The surface that this binder covers on the N-lysine methyltransferase SMYD2 runs across several helices and their connecting loops, mixing tyrosines, histidines and aliphatic side chains with charged groups. The binder is a 94-residue minibinder that meets it mainly through its third and fourth helices. All structures and binding effects described here come from computation rather than measurement.

Target sequence: MVRYARNVIEEFRRAKHYKSPSELLEICELSQEKMGSVFEDSNVYMLHMMYQAMGVCLYMQDWEGALRYGQKIIKPYSKHYPLYSLNVASMWLKLGRLYMGLEDKAAGAKALKKAIAIMEVAHGKDHPYISEIKQEIESH

Starting binder: SLIEKLIASILESFRNLSSSSPEKIEKELLKAADESAHESPEKQAVSIFNALFNVLGKIKDDEGISASEALDIINELMIEFALDLVEEEEEENQ

Structure prediction before any mutation:
């Protein structure tokens, strides 16, 4: 399975240059189904393909699809990466913005506050990017 | 090394900024790498990404880099580093 996972990641890197978004999403979904027979969702190869699928949905402006992938990713992402890591915070920020755009203001605010809480632990409350995100929340 | 590859990848992601910004980024990454040189590669990478987030915050208005743009690049780089780390571990076990 490891050799398959490495090969499909390399195939996907090349395919981004010549395949359509729907073809790219199919590669992500089929590879996750195959690898999921052996790997847990928190496996790095699984997380890579889930992240790529979310990215394709964002490019297609498929906001509901992007949210669905983001909701699937957040738990195994938090299990794989250290507590208070920036990539966990980034995923909460993405979820928060997707919820806001889909009119779920309560879930959006909750997710954005989680992103801020994570970043403040490592970087303090006065970090310029944290201030930027807080201003975004206040404007909603 | 994995850390040298990480730093090179970060600098490549920001190569098109103003002429002084890539040098500022490199300085802070190398400082973080030196200060964490006794740590595991995973912990050393965390220190480097934290330094990157901080230096990007300082230059954000001059370069027009939003929080979303910075975190997207960091997240992609962290995913690629996690793949590189797993691949190295698998090669060591062969």

Each mutant is compared with its parent sequence, the best design up to that point. Substitutions always refer to the binder.

## Mutant 1: N54Q, G57L, A70E

Binder Asn54 hydrogen-bonds to target His123 and His127, Gly57 grazes target His127 through Tyr129, and Ala70 rests on that tyrosine. The predicted result of N54Q, G57L and A70E is a large loss of binding relative to the parent sequence, which is kept. No reliable bound arrangement emerges. All three side chains grow, so crowding is plausible, but none can be singled out.

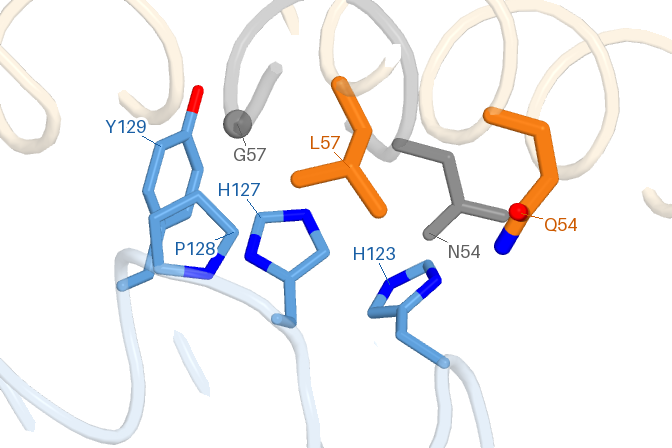
G57L and N54Q are shown with old side chains in gray, new ones in orange, and target His123, His127, Pro128 and Tyr129 in blue. These views use one predicted model apiece and draw its polar contacts as dashes; the discussion ignores those that don't recur across predictions.

## Mutant 2: N50S

Binder Asn50 lies against target His123 and hydrogen-bonds to it. Following N50S, predicted affinity is roughly maintained, and the parent sequence stays. The shorter serine scarcely reaches the histidine, suggesting that this hydrogen bond contributes little.

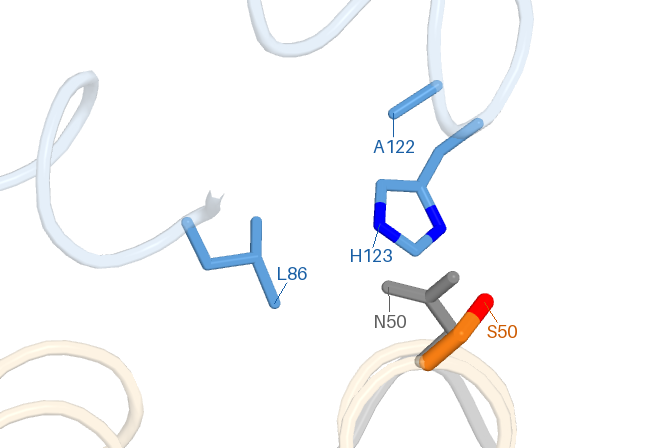
N50S is shown beside target Leu86, Ala122 and His123.

## Mutant 3: A70D

The methyl group of binder Ala70 sits against target Tyr129. A70D is expected to weaken binding greatly and is discarded. Aspartate adds a hydrogen bond to the tyrosine, but binder Leu56 loses that ring and Lys60 loses target Pro128. A larger, charged group probably fits poorly here and is costly to strip of water.

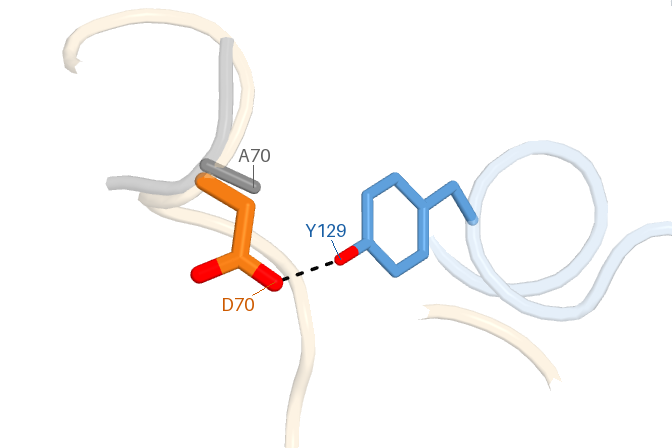
A70D is shown with target Tyr129.

## Mutant 4: D72T, N75Q

In helix 4, binder Asp72 forms a salt bridge with target Lys94, while Asn75 lies among target Tyr51, Tyr77, Asn87 and Ser90, hydrogen-bonding to Tyr77. D72T with N75Q makes for a better predicted binder, which becomes the parent sequence. Thr72 gives up the salt bridge, but Gln75 adds hydrogen bonds to target Asn87, Ser90 and Lys94. Glutamine's longer reach may explain the gain, although neither substitution is tested alone.

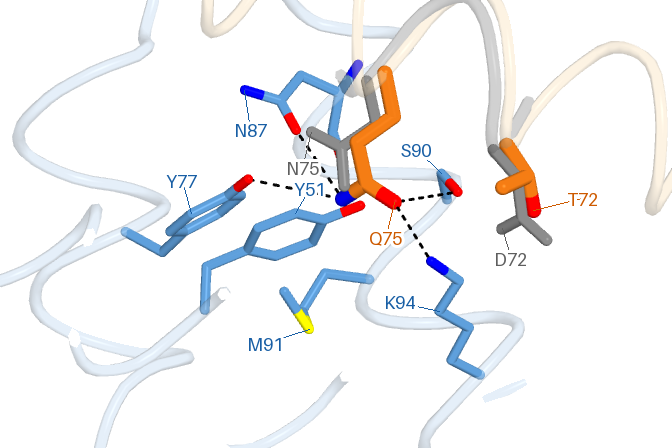
N75Q and D72T are shown among target Tyr51, Tyr77, Asn87, Ser90 and Lys94.

## Mutant 5: S66Q, A70L, A82P

Binder Ser66, in a loop, lightly touches target Tyr129 and Glu132; Ala70 rests on Tyr129, and Ala82 brushes target Tyr81 and Tyr84. The computed effect of S66Q, A70L and A82P on binding is strongly unfavorable, and they are dropped. The mutant cannot be placed on the target with confidence. Proline may distort helix 4, or leucine may overfill the space at position 70.

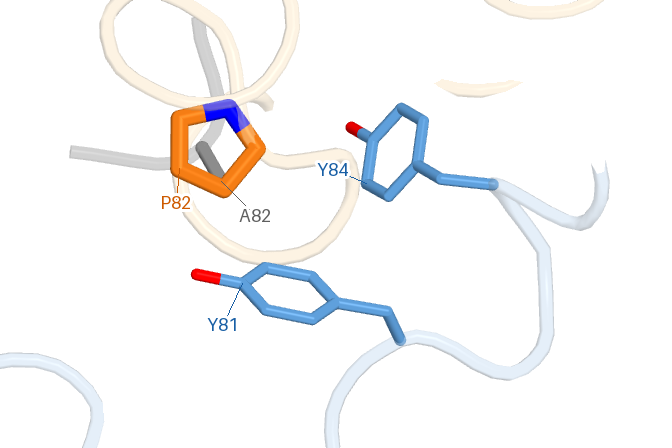
A82P, laid onto the earlier design's pose, is shown near target Tyr81 and Tyr84.

## Mutant 6: S68A

Binder Ser68, early in helix 4, hydrogen-bonds to target Arg97. When binding is modelled for S68A, the result is a gain over the parent sequence, and the substitution is carried forward. Alanine only skims target Leu93 and Arg97, so contacts do not explain the gain; its preference for helices may contribute.

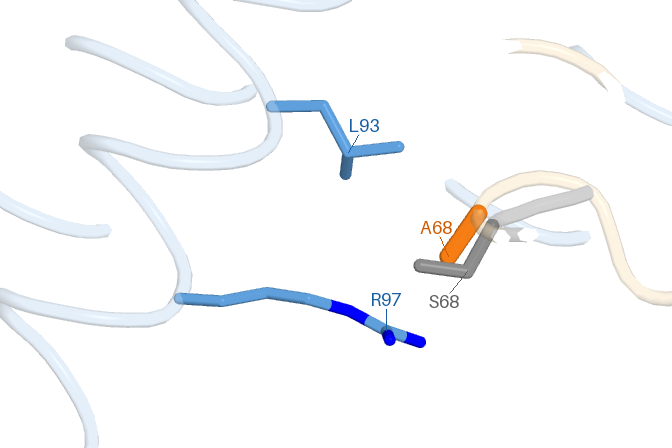
S68A is shown beside target Leu93 and Arg97.

## Mutant 7: E91K

Binder Glu91, near the end of helix 4, makes marginal contact with target Arg6. Following E91K, computed affinity is essentially maintained, and the parent sequence stands. Lysine finds no lasting partner and probably faces solvent, where reversing the charge matters little.

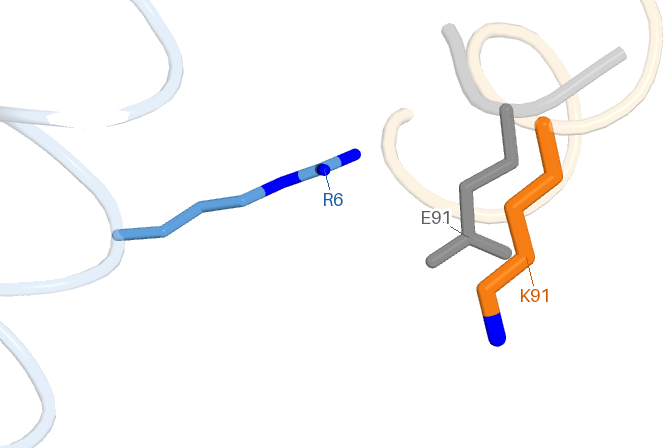
E91K is shown with target Arg6.

## Mutant 8: F53Y, K60I, L71A

Binder Phe53 nestles among target Leu86, Met119, His123, His127 and Tyr129. Binder Lys60 pairs with target Glu132, and Leu71 contacts target Leu86, Ser90 and Met119. F53Y, K60I and L71A together are expected to weaken binding severely and are rejected. No dependable complex is obtained. A buried hydroxyl, a missing salt bridge or a cavity could each be responsible.

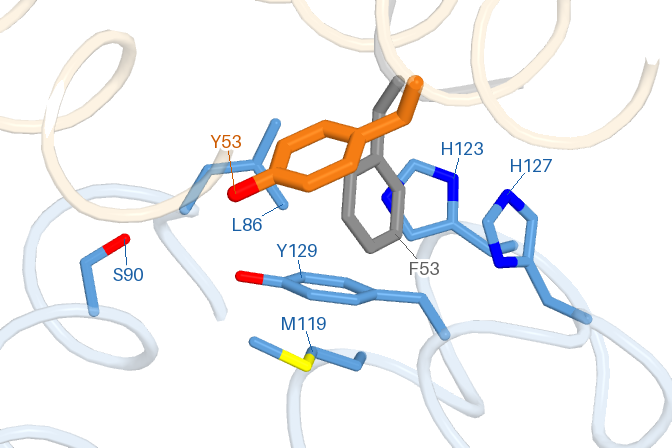
F53Y is shown among target Leu86, Met119, His123, His127 and Tyr129.

## Mutant 9: A67Q, T72E, Q75F

Binder Ala67 contacts target Tyr129, Glu132 and Ile133, Thr72 leans on target Lys94, and Gln75 hydrogen-bonds to target Tyr77, Asn87, Ser90 and Lys94. A67Q, T72E and Q75F make for a much worse predicted binder, so the parent sequence stays. Gln67 and Glu72 find new polar contacts, but Phe75 lacks glutamine's hydrogen bonds, and binder Leu71 parts from target Leu86 and Ser90. These losses likely outweigh the additions.

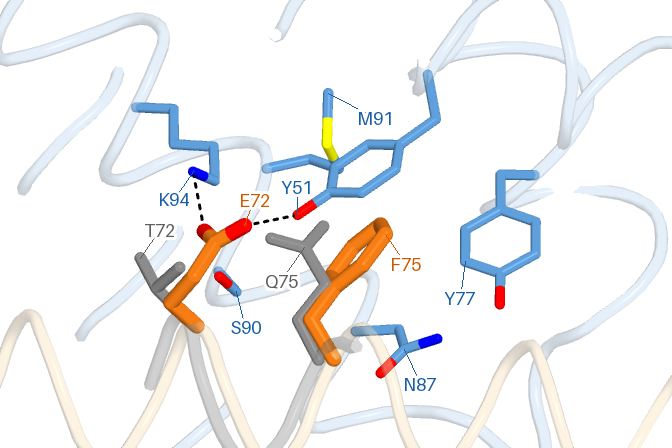
Q75F and T72E are shown among target Tyr51, Tyr77, Asn87, Met91 and Lys94.

## Mutant 10: A82R

Binder Ala82 lies just within reach of target Tyr81 and Tyr84. The modelled effect of A82R on binding is about null, and the parent sequence is retained. Arginine settles against Tyr81, while binder Gln75 loses its bond to the backbone of target Asn87; the changes may offset each other.

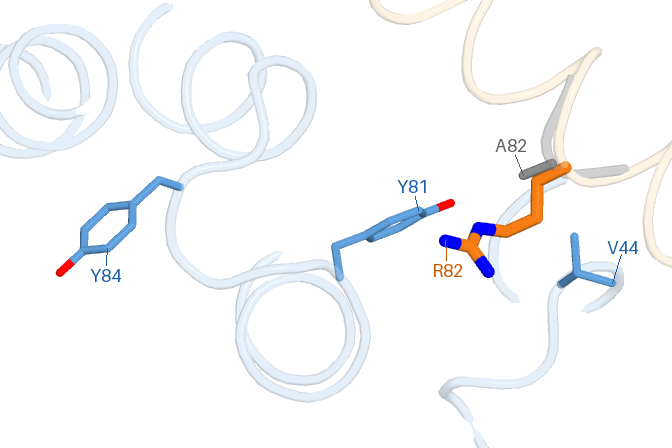
A82R is shown near target Val44, Tyr81 and Tyr84.

## Mutant 11: E42A, Q75Y

Binder Glu42, in helix 3, touches target Leu83 and Tyr84, and Gln75 holds its polar network around target Asn87. For E42A with Q75Y, the predicted result is a large loss of binding, and neither is kept. The bound arrangement is uncertain. As with phenylalanine, an aromatic ring may be ill suited to position 75, though E42A could share the blame.

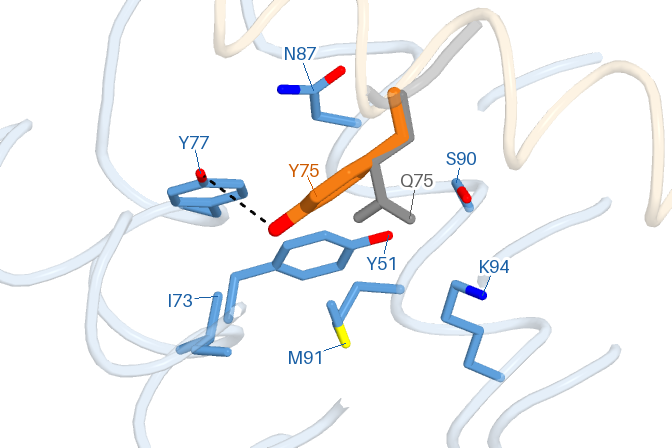
Q75Y is shown among target Tyr51, Tyr77, Asn87, Ser90 and Lys94.

## Mutant 12: E80D, A82R, E91D

Binder Glu80 forms a salt bridge with target Arg13, Ala82 grazes target Tyr81 and Tyr84, and Glu91 hardly meets target Arg6. Following E80D, A82R and E91D, predicted affinity increases, and all three enter the parent sequence. Asp80 keeps its salt bridge, Asp91 gains one with Arg6, and Arg82 lies on target His80 and Tyr81, hydrogen-bonding to the histidine's backbone. Because A82R alone changes little, the gain probably requires one or both aspartates, perhaps together with the arginine.

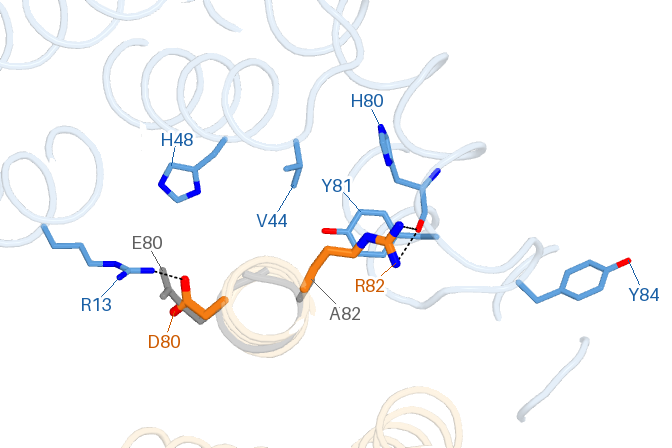
A82R and E80D are shown with target Arg13, His80, Tyr81 and Tyr84.

## Mutant 13: K60R, I65H, S66F

Binder Lys60 lies across target Pro128 and Tyr129 and pairs with Glu132. In the binder's loop, Ile65 makes a backbone hydrogen bond with that tyrosine, which Ser66 only brushes. K60R, I65H and S66F are expected to weaken binding and are set aside. Arg60 preserves the salt bridge but leaves Tyr129, and neither new loop residue holds a contact. Binder Ala67 and Leu71 also lose packing, suggesting that the start of helix 4 shifts.

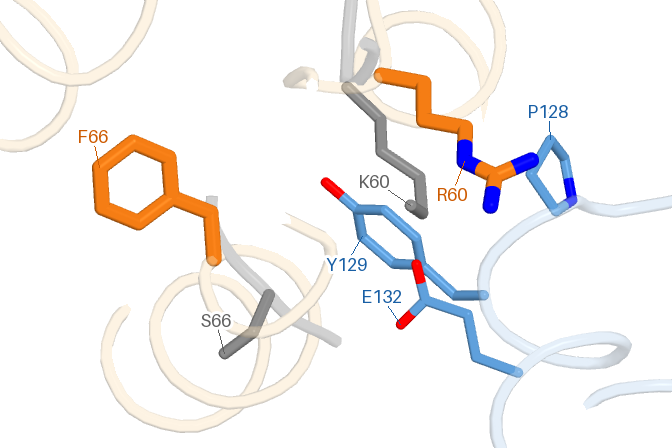
K60R and S66F are shown near target Pro128, Tyr129 and Glu132.

## Mutant 14: Q75G, E87D

Binder Gln75 hydrogen-bonds to target Asn87, Ser90 and Lys94, and Glu87 rests against target Arg6. Q75G with E87D makes for a worse predicted binder and is not adopted. Asp87 gains a salt bridge to Arg6 and a hydrogen bond to target Tyr45, but glycine abandons the polar network. That loss, perhaps with a more flexible helix, seems to dominate.

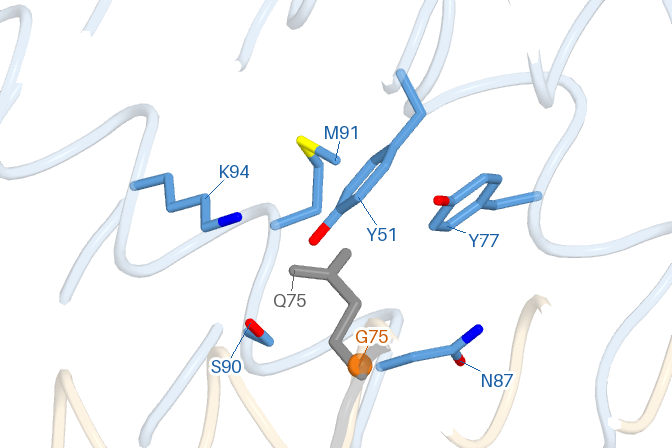
Q75G is shown among target Tyr51, Asn87, Ser90 and Lys94.

## Mutant 15: F53I

Binder Phe53 occupies the pocket lined by target Leu86, Met119, His123, His127 and Tyr129. The computed effect of F53I on binding is unfavorable, so phenylalanine stays. Isoleucine keeps most of these neighbors but misses Met119, and binder Lys60 loses its packing and salt bridge. The branched side chain probably fills the pocket less well than the longer, flat ring.

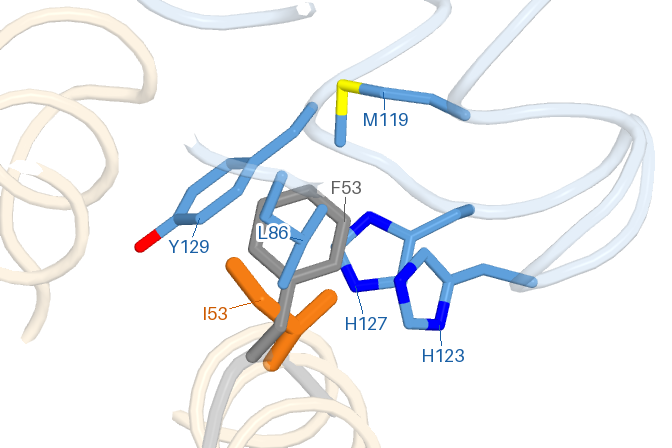
F53I is shown among target Leu86, Met119, His123, His127 and Tyr129.

## Mutant 16: A67K, L71E

Binder Ala67 fits against target Tyr129 and Ile133, and Leu71 against target Leu86, Ser90 and Met119. When binding is modelled for A67K with L71E, the result is a large loss relative to the parent sequence, which is kept. Lys67 pairs with target Glu132 and Glu71 with target Arg97, but the leucine's contacts vanish, and binder Leu56 and Lys60 leave Tyr129. The new salt bridges apparently cannot replace nonpolar packing.

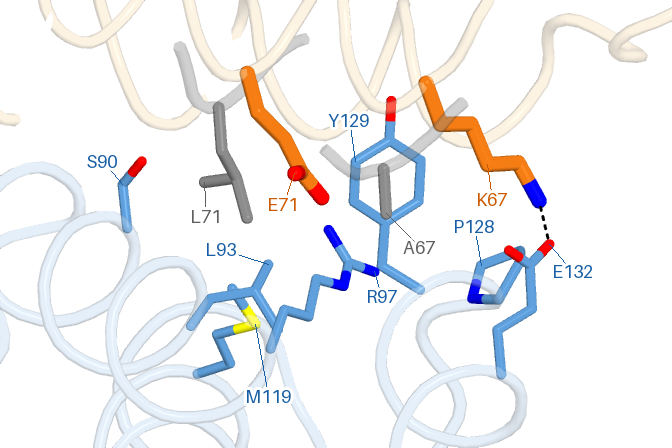
L71E and A67K are shown with target Ser90, Arg97, Met119, Tyr129 and Glu132.

## What the target favors

The best design is mutant 12, which carries S68A, D72T, N75Q, E80D, A82R and E91D. Its interface is modelled with confidence, and it is predicted to bind far better than the starting binder.

Final sequence: SLIEKLIASILESFRNLSSSSPEKIEKELLKAADESAHESPEKQAVSIFNALFNVLGKIKDDEGISAAEALTIIQELMIDFRLDLVEEEEDENQ

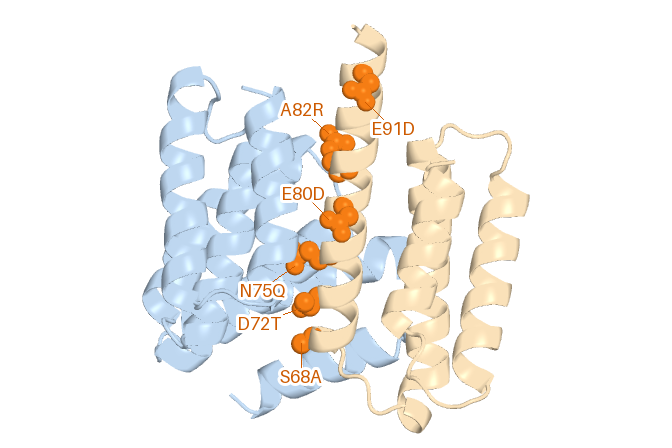
The final complex is shown with the target in pale blue, the binder in pale orange and the side chains that differ from the start as orange spheres.

The predictions favor a binder with close nonpolar packing around target Leu86, Met119 and Tyr129. On the binder, this means phenylalanine rather than isoleucine at position 53, a small alanine at 70 and, judging from combined substitutions, leucine at 71 and alanine at 67. Binder Leu56 and Lys60 also cover target Tyr129, with the lysine pairing with target Glu132. At binder position 68, alanine is preferred to serine.

Beside this patch, target Asn87, Ser90 and Lys94 appear to favor a side chain that both donates and accepts hydrogen bonds, as binder Gln75 does. Farther along helix 4, binder Ile79, Leu83 and Val86 supply nonpolar contacts whose importance is untested, and acidic residues at 80, 90 and 91 complement target Arg13 and Arg6. Binder positions 50, 82 and 91 each tolerate the single substitution tried there.

The predictions argue against aspartate at 70 and, less directly, against bulk at 70, charge at 71, aromatic residues or glycine at 75, and proline within helix 4. Across these mutants, an added hydrogen bond or salt bridge does not appear to compensate for disturbing the nonpolar patch or the network around binder Gln75.